Student: The target is a viroplasmin family protein from Vibrionaceae: MAKKKCAAHVVVQGHKPGVYTNFGDVKVQIDGYKGKVNWGCGSVVEAEQQYHAICAWRCSSPENKAEKLTLDKAKKIVASILG

The starting antibody Fv, numbered sequentially along each chain, is: VH: EVQLVESGGGLVQPGGSLRLSCAASGFTFSDYPMNWVRQAPGKGLEWVGEIRDEHADYTTHYAESVKGRFTISRDDSKNSLYLQMNSLKTEDTAVYYCARMIYGVVYYGGSYAPQDPWGQGTTVTVSS VL: DIVMTQTPLSLSVTPGQPASISCKSSQSLVYYSGYNYLNWVLQKPGQSPQRLIYEASNRDSGVPDRFSGSGSGTDFTLKISRVEAEDVGVYYCMQYLSLYTFGQGTKLEIK

In silico complex, binder last:
Amino acid sequence: MAKKKCAAHVVVQGHKPGVYTNFGDVKVQIDGYKGKVNWGCGSVVEAEQQYHAICAWRCSSPENKAEKLTLDKAKKIVASILG
Amino acid sequence: EVQLVESGGGLVQPGGSLRLSCAASGFTFSDYPMNWVRQAPGKGLEWVGEIRDEHADYTTHYAESVKGRFTISRDDSKNSLYLQMNSLKTEDTAVYYCARMIYGVVYYGGSYAPQDPWGQGTTVTVSS
Amino acid sequence: DIVMTQTPLSLSVTPGQPASISCKSSQSLVYYSGYNYLNWVLQKPGQSPQRLIYEASNRDSGVPDRFSGSGSGTDFTLKISRVEAEDVGVYYCMQYLSLYTFGQGTKLEIK
């Protein structure tokens, strides 16, 4: 059951991280990728905000830049930054 | 390889109806949104509407010029996209294209742009 | 709705000379990343449309380097450094920030 329509998708860890507007391209980025982290968003602007939050967090320190994230931690980072 | 083929165009009187089809092949159809774009004779491209993929719950959106008259649907088991056109007007006369129209992506350090396939078009003429 | 305005609507160019096409949007096509949700599409005579430039400035695969896109926010430009006969057709800018809107098109002809 789709509680949230996914107009866009965030790929934090995948072959080419970024914001995608269809699941076909998401599959290209996560198929065969160990440690994938991705999720759906209700709009492109929401996805871009969340992806940018992760990018900002990674740029805040060398430790953050290198860290391999879990889905749960990535979402906590987004929630912490976007409030 | 990746192919989109439109069919169902023809001559129809104002107020009539027509149903266009688009057969897709060469990609996982159900994972992608699909679009209809039209081009009136001697005029530019006009987006008609979209239907989203399964993950967006197949939501549809329409240009104001066709809202309430046109209905987009898809059958993922047949790799087919449809456009039901009702209450046709002379200004609906156009070549109708089926297109995947993949959005660009935003990612740090580079870009990703898969193919953006369009069909060859099917002609709809609305004339008395 | 986002309105896309192209100028000029028609352009007649001597082979080997440059061409420039302007596209203006009624609102910014950038959210947070600095990426612009704008494509350039070319429709050659008798052909279906095809993407030429994505994200304002990136050439699609197989597009010659004489084509370049620039601009950000609301003002965008497509340039052809040296027009060739195969470049004839109609050039459209297209926004995809909120649904889709095409500009009116710019017809490029060789004189």

Tutor: All the structures and binding effects we discuss are computed rather than measured.

Student: What does heavy-chain H55->V do in CDR-H2?

Tutor: Predicted affinity decreases. Histidine rests against target F23 and shares a backbone hydrogen bond with target C6. The valine variant cannot be placed reliably, so which contacts survive is unclear.

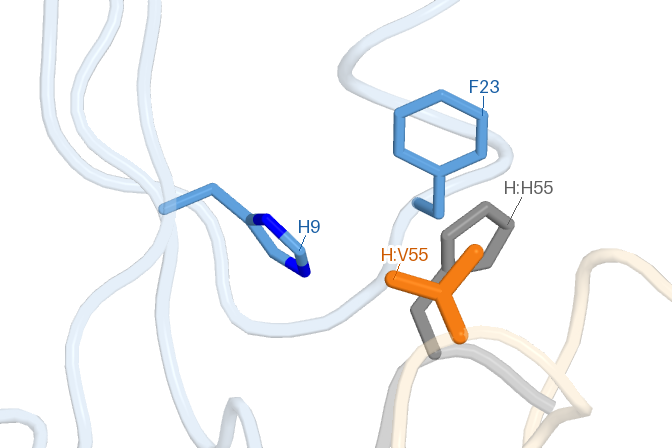
Heavy-chain H55->V near target H9 and F23, with the old side chain gray, the new one orange and target residues blue. Each close-up shows one of several predicted models, with close polar atoms joined by dashes; some don't hold up in repeat predictions, and the text doesn't count them.

Student: And heavy-chain Y103->L, in CDR-H3?

Tutor: Predicted affinity is about the same, so tyrosine stays. Its ring lies against target T21, which leucine only grazes, suggesting that this packing contributes little.

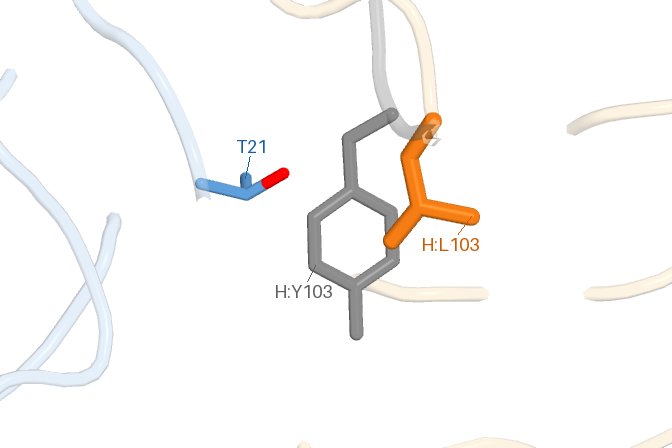
Heavy-chain Y103->L beside target T21.

Student: What about heavy-chain M101->F/Y108->F, in the same loop?

Tutor: This variant is expected to be a stronger binder and becomes the best design so far. Neither residue at 101 holds a steady target contact, while the light touch at 108 shifts from target P17 and Y51 to Y51 and C55. A backbone hydrogen bond with target V19 passes from heavy-chain V106 to V105, and some packing against target Y20 and K16 is lost. The loop may settle differently, but neither substitution can be credited alone.

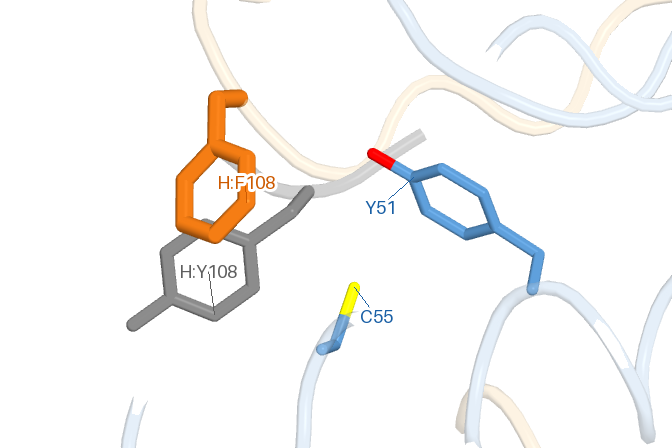
Heavy-chain Y108->F with target Y51 and C55.

Student: How does light-chain Y31->K fare in CDR-L1?

Tutor: It lowers predicted affinity. Tyrosine covers V44, V45 and E48 on a target helix. Lysine probably suits the two valines less well than a ring does, though the modelled arrangement is too uncertain to tell.

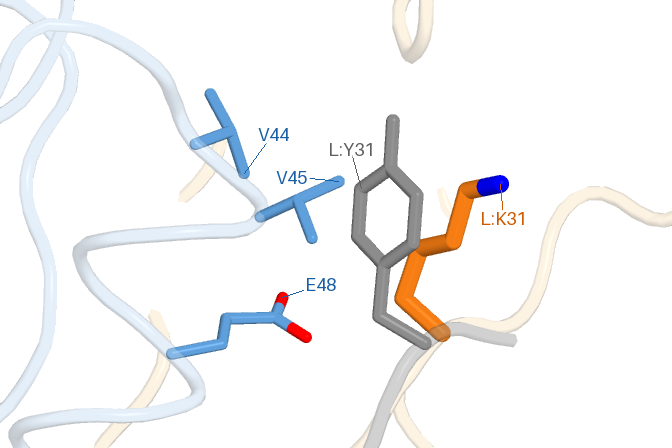
Light-chain Y31->K with target V44, V45 and E48.

Student: And nearby light-chain Y37->W?

Tutor: Predicted affinity decreases sharply. Tyrosine sits against target V44 and E48 and hydrogen-bonds to the glutamate. Tryptophan is bulkier and lacks the hydroxyl; either could matter, but there is no dependable structure for this variant.

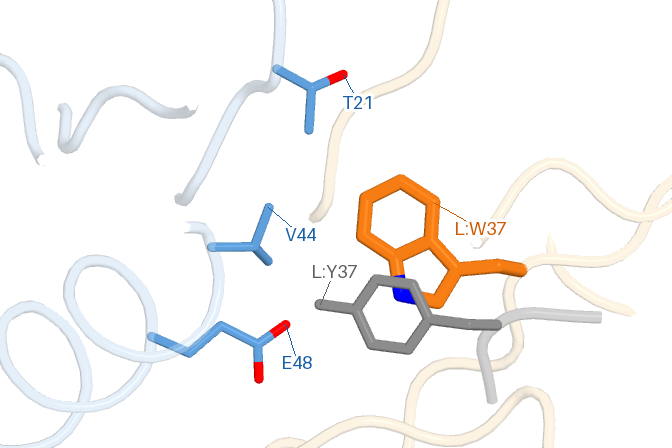
Light-chain Y37->W with target T21, V44 and E48.

Student: What happens with heavy-chain D57->E/Y103->N?

Tutor: The pair is expected to give a weaker binder. The longer glutamate in CDR-H2 reaches target K3 and K5, and asparagine keeps contact with target T21 while adding a hydrogen bond through its backbone. However, heavy-chain H55 loses its backbone bond with target C6, and heavy-chain I102 its packing against target N22. Those losses may outweigh the gains, with neither substitution separately to blame.

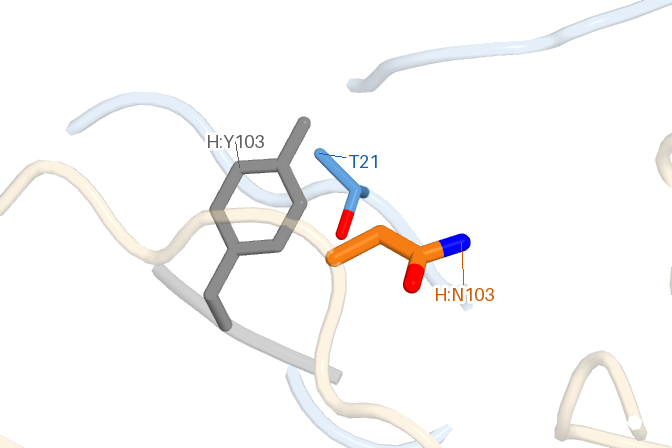
Heavy-chain Y103->N beside target T21, with the old binder overlaid on the new pose.

Student: What does light-chain Y32->P do in CDR-L1?

Tutor: Predicted affinity decreases. Tyrosine lies along target V45, E48 and Q49, and its backbone hydrogen-bonds to E48. Proline only brushes target E48 and H52, and has no amide hydrogen to donate. Neighboring light-chain Y31 also loses target V44, and new CDR-H3 contacts apparently do not compensate.

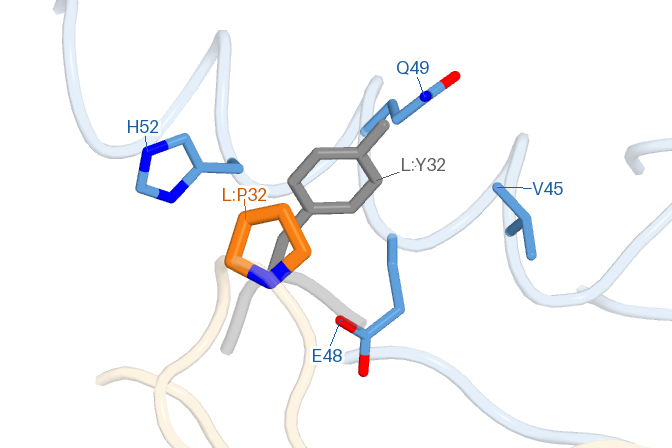
Light-chain Y32->P with target V45, E48, Q49 and H52.

Student: And light-chain Y32->V?

Tutor: This too is expected to be a weaker binder than the best design so far. Valine meets target Q49 and H52, but the V45 and E48 contacts go, including the backbone bond. Since valine has an amide hydrogen, losing the ring is the likelier shared cause.

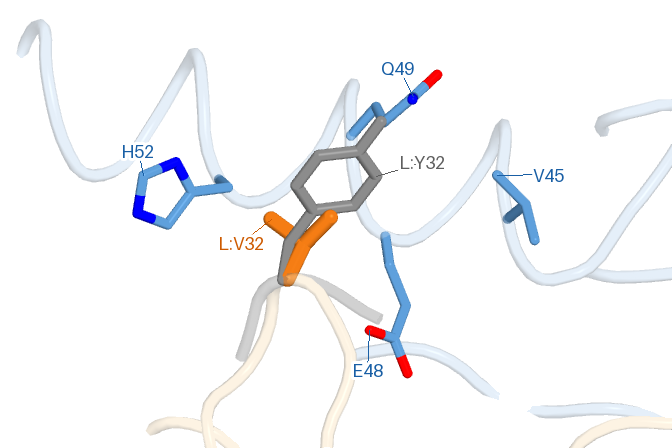
Light-chain Y32->V with target V45, E48, Q49 and H52.

Student: What about heavy-chain P33->N, in CDR-H1?

Tutor: Predicted affinity increases greatly, and the substitution is carried forward. Proline simply rests against target N22. Asparagine hydrogen-bonds to N22 through both its side chain and its backbone, and also bonds to the backbone of target T21. The heavy-chain F101 backbone gains a bond to N22 as heavy-chain I102 loses contact with it. Satisfying these polar target groups, as proline could not, plausibly explains the gain.

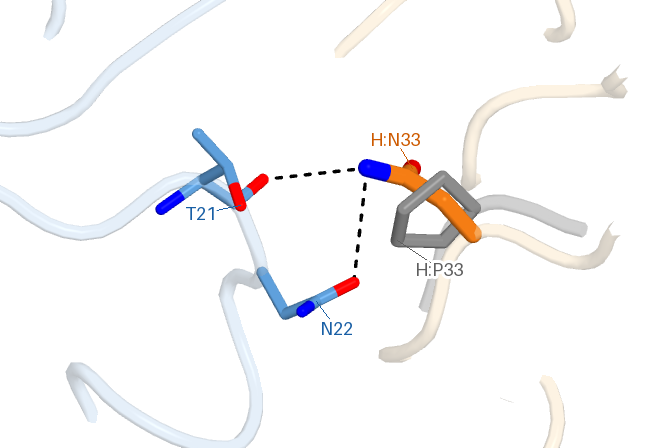
Heavy-chain P33->N with target T21 and N22.

Student: How does light-chain S33->R compare?

Tutor: A much weaker binder is expected. This CDR-L1 serine holds target E48 with both side-chain and backbone hydrogen bonds. Arginine, despite its complementary charge, finds no lasting contact, and light-chain Y32 loses its own backbone bond to E48. The site seems to need a small hydrogen-bond donor at close range.

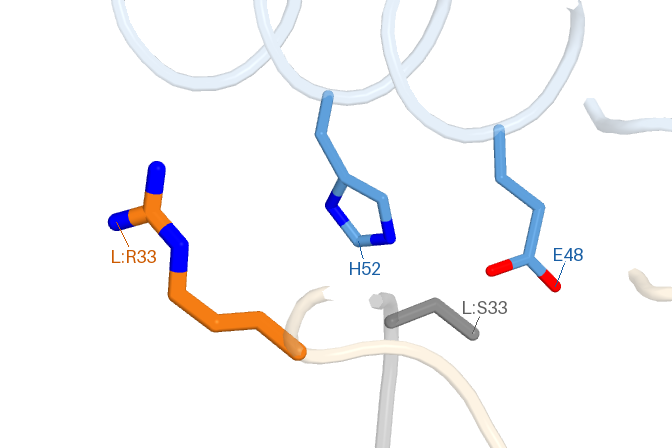
Light-chain S33->R with target E48 and H52.

Student: And heavy-chain I102->T, in CDR-H3?

Tutor: Predicted affinity increases, making this the best design so far. Isoleucine presses against target D25, whereas threonine only skims N22 and D25. A smaller, polar side chain may suit those polar neighbors, but the contacts alone do not explain the gain.

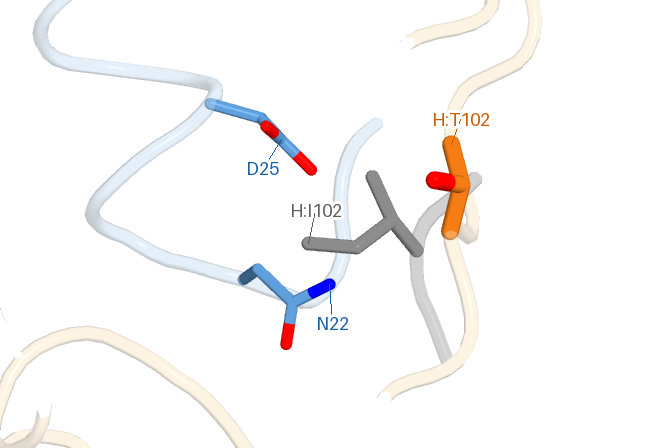
Heavy-chain I102->T with target N22 and D25.

Student: What comes of heavy-chain A56->L, in CDR-H2?

Tutor: There is a large decrease in predicted affinity. Alanine scarcely reaches target K5 and C6. Leucine makes fuller contact with target C6 and A7, but the backbone bond between heavy-chain H55 and C6 disappears. The extra bulk probably pushes the two backbones apart.

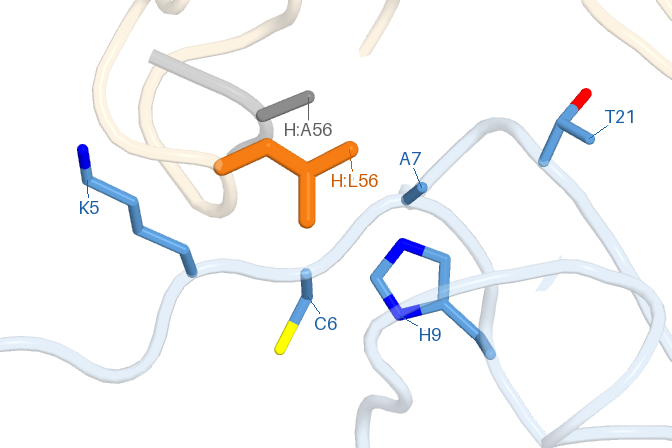
Heavy-chain A56->L with target K5, C6, A7, H9 and T21.

Student: What does heavy-chain Y103->L do on the present background?

Tutor: Predicted affinity is again essentially unchanged, and tyrosine is retained. Here it contacts target T21 and V44. Leucine gives up V44 but keeps both the packing and the backbone hydrogen bond with T21, so the ring appears dispensable.

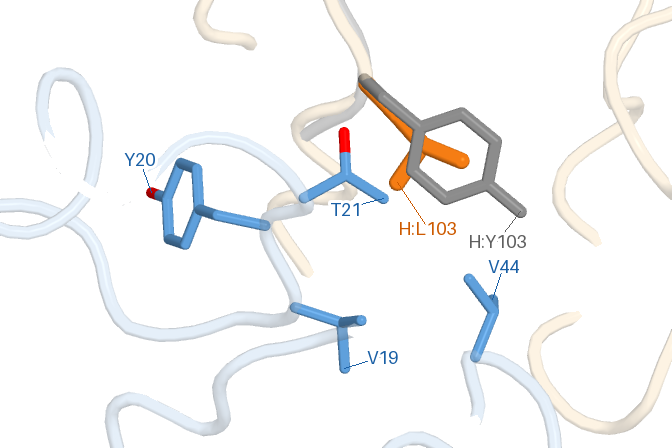
Heavy-chain Y103->L with target V19, Y20, T21 and V44.

Student: And heavy-chain S111->D, further along CDR-H3?

Tutor: It is expected to be a weaker binder. Serine's backbone hydrogen-bonds to target K16. Aspartate hardly meets that lysine, and heavy-chain V106 loses contact with it too. An opposite charge apparently cannot make up for the disturbed fit.

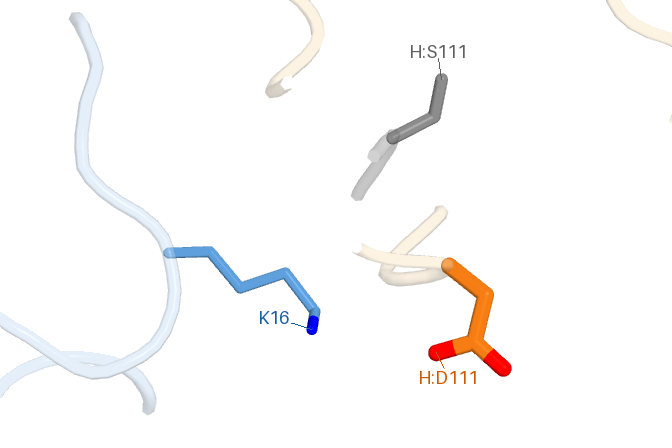
Heavy-chain S111->D beside target K16, with the old binder overlaid on the new pose.

Student: What about heavy-chain G104->V, in that loop?

Tutor: Predicted affinity holds roughly level, so glycine stays. It makes only glancing contact with target V19 and Y20, while valine settles against Y20. That gain may be offset because heavy-chain N33 loses its bond to target T21, and heavy-chain R52 its packing against target A7.

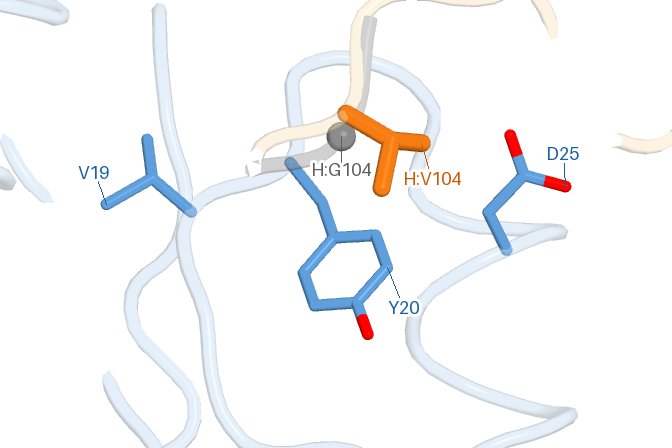
Heavy-chain G104->V with target V19, Y20 and D25.

Student: How does light-chain Y32->T fare?

Tutor: Predicted affinity decreases. In the best design so far, tyrosine spans target E48, Q49 and H52, while threonine only grazes E48 and H52. Light-chain positions 32 and 33 both lose their backbone bonds to E48. As with proline and valine, removing the ring seems to unseat the loop.

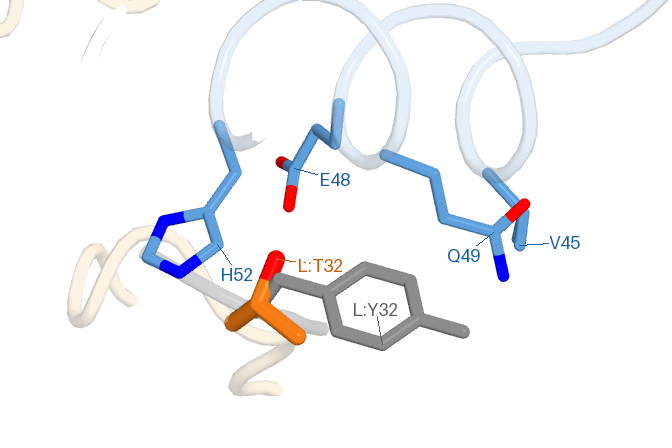
Light-chain Y32->T with target V45, E48, Q49 and H52.

Student: And light-chain Y31->K on this background?

Tutor: Once more, a weaker binder is expected. Tyrosine's coverage of target V44, V45 and E48 shrinks to a faint contact with E48. Light-chain Y32 and Y37 also lose contacts with that glutamate, suggesting that the ring helps position its neighbors.

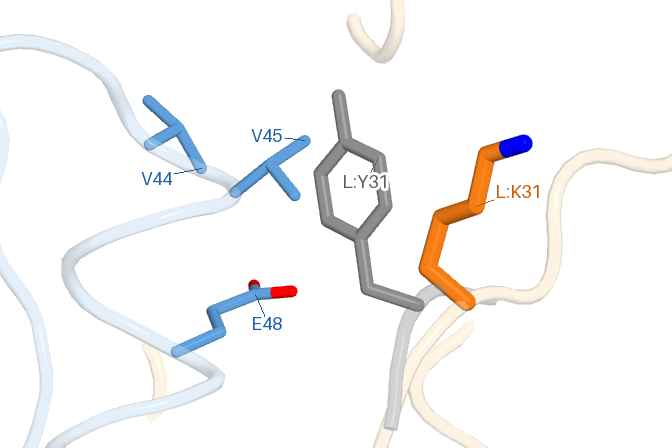
Light-chain Y31->K beside target V44, V45 and E48.

Student: Which design is best overall?

Tutor: The one carrying heavy-chain P33->N/M101->F/I102->T/Y108->F, with the light chain unchanged. Its interface is confidently modelled, and it is expected to be a much stronger binder than the start. Its sequence is: VH: EVQLVESGGGLVQPGGSLRLSCAASGFTFSDYNMNWVRQAPGKGLEWVGEIRDEHADYTTHYAESVKGRFTISRDDSKNSLYLQMNSLKTEDTAVYYCARFTYGVVYFGGSYAPQDPWGQGTTVTVSS VL: DIVMTQTPLSLSVTPGQPASISCKSSQSLVYYSGYNYLNWVLQKPGQSPQRLIYEASNRDSGVPDRFSGSGSGTDFTLKISRVEAEDVGVYYCMQYLSLYTFGQGTKLEIK

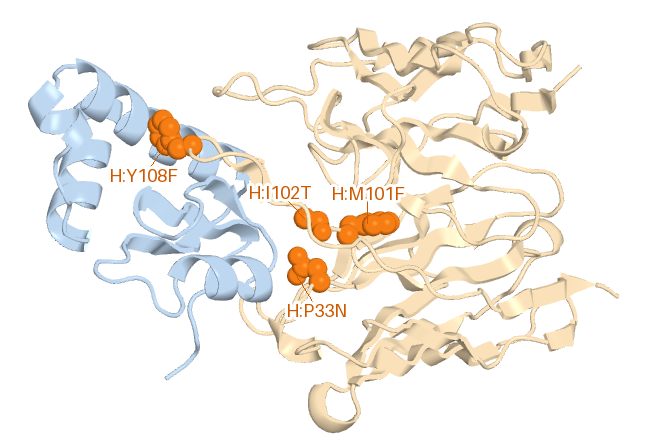
The final complex, with the target pale blue, the binder pale orange and side chains that differ from the start as orange spheres.

Student: What does this target want from a binder?

Tutor: The predictions favor well-placed hydrogen bonds, many involving backbone. Heavy-chain N33 supplies an amide for target T21 and N22, heavy-chain D31 forms a salt bridge with target K27, and the CDR-H3 backbone pairs with target P17, V19 and T21. In that loop they favor threonine at 102 and the two phenylalanines at 101 and 108 taken together, while tolerating leucine at 103 or valine at 104. Near target C6, they prefer heavy-chain H55 followed by a small residue at 56.

On the light chain, they favor tyrosines at 31, 32 and 37 and a small serine at 33, gathered around target E48 and its helix. They argue against replacing those tyrosines, adding bulk at heavy-chain 56, or introducing a charge at light-chain 31 or 33 or heavy-chain 111 merely because the opposite charge lies nearby.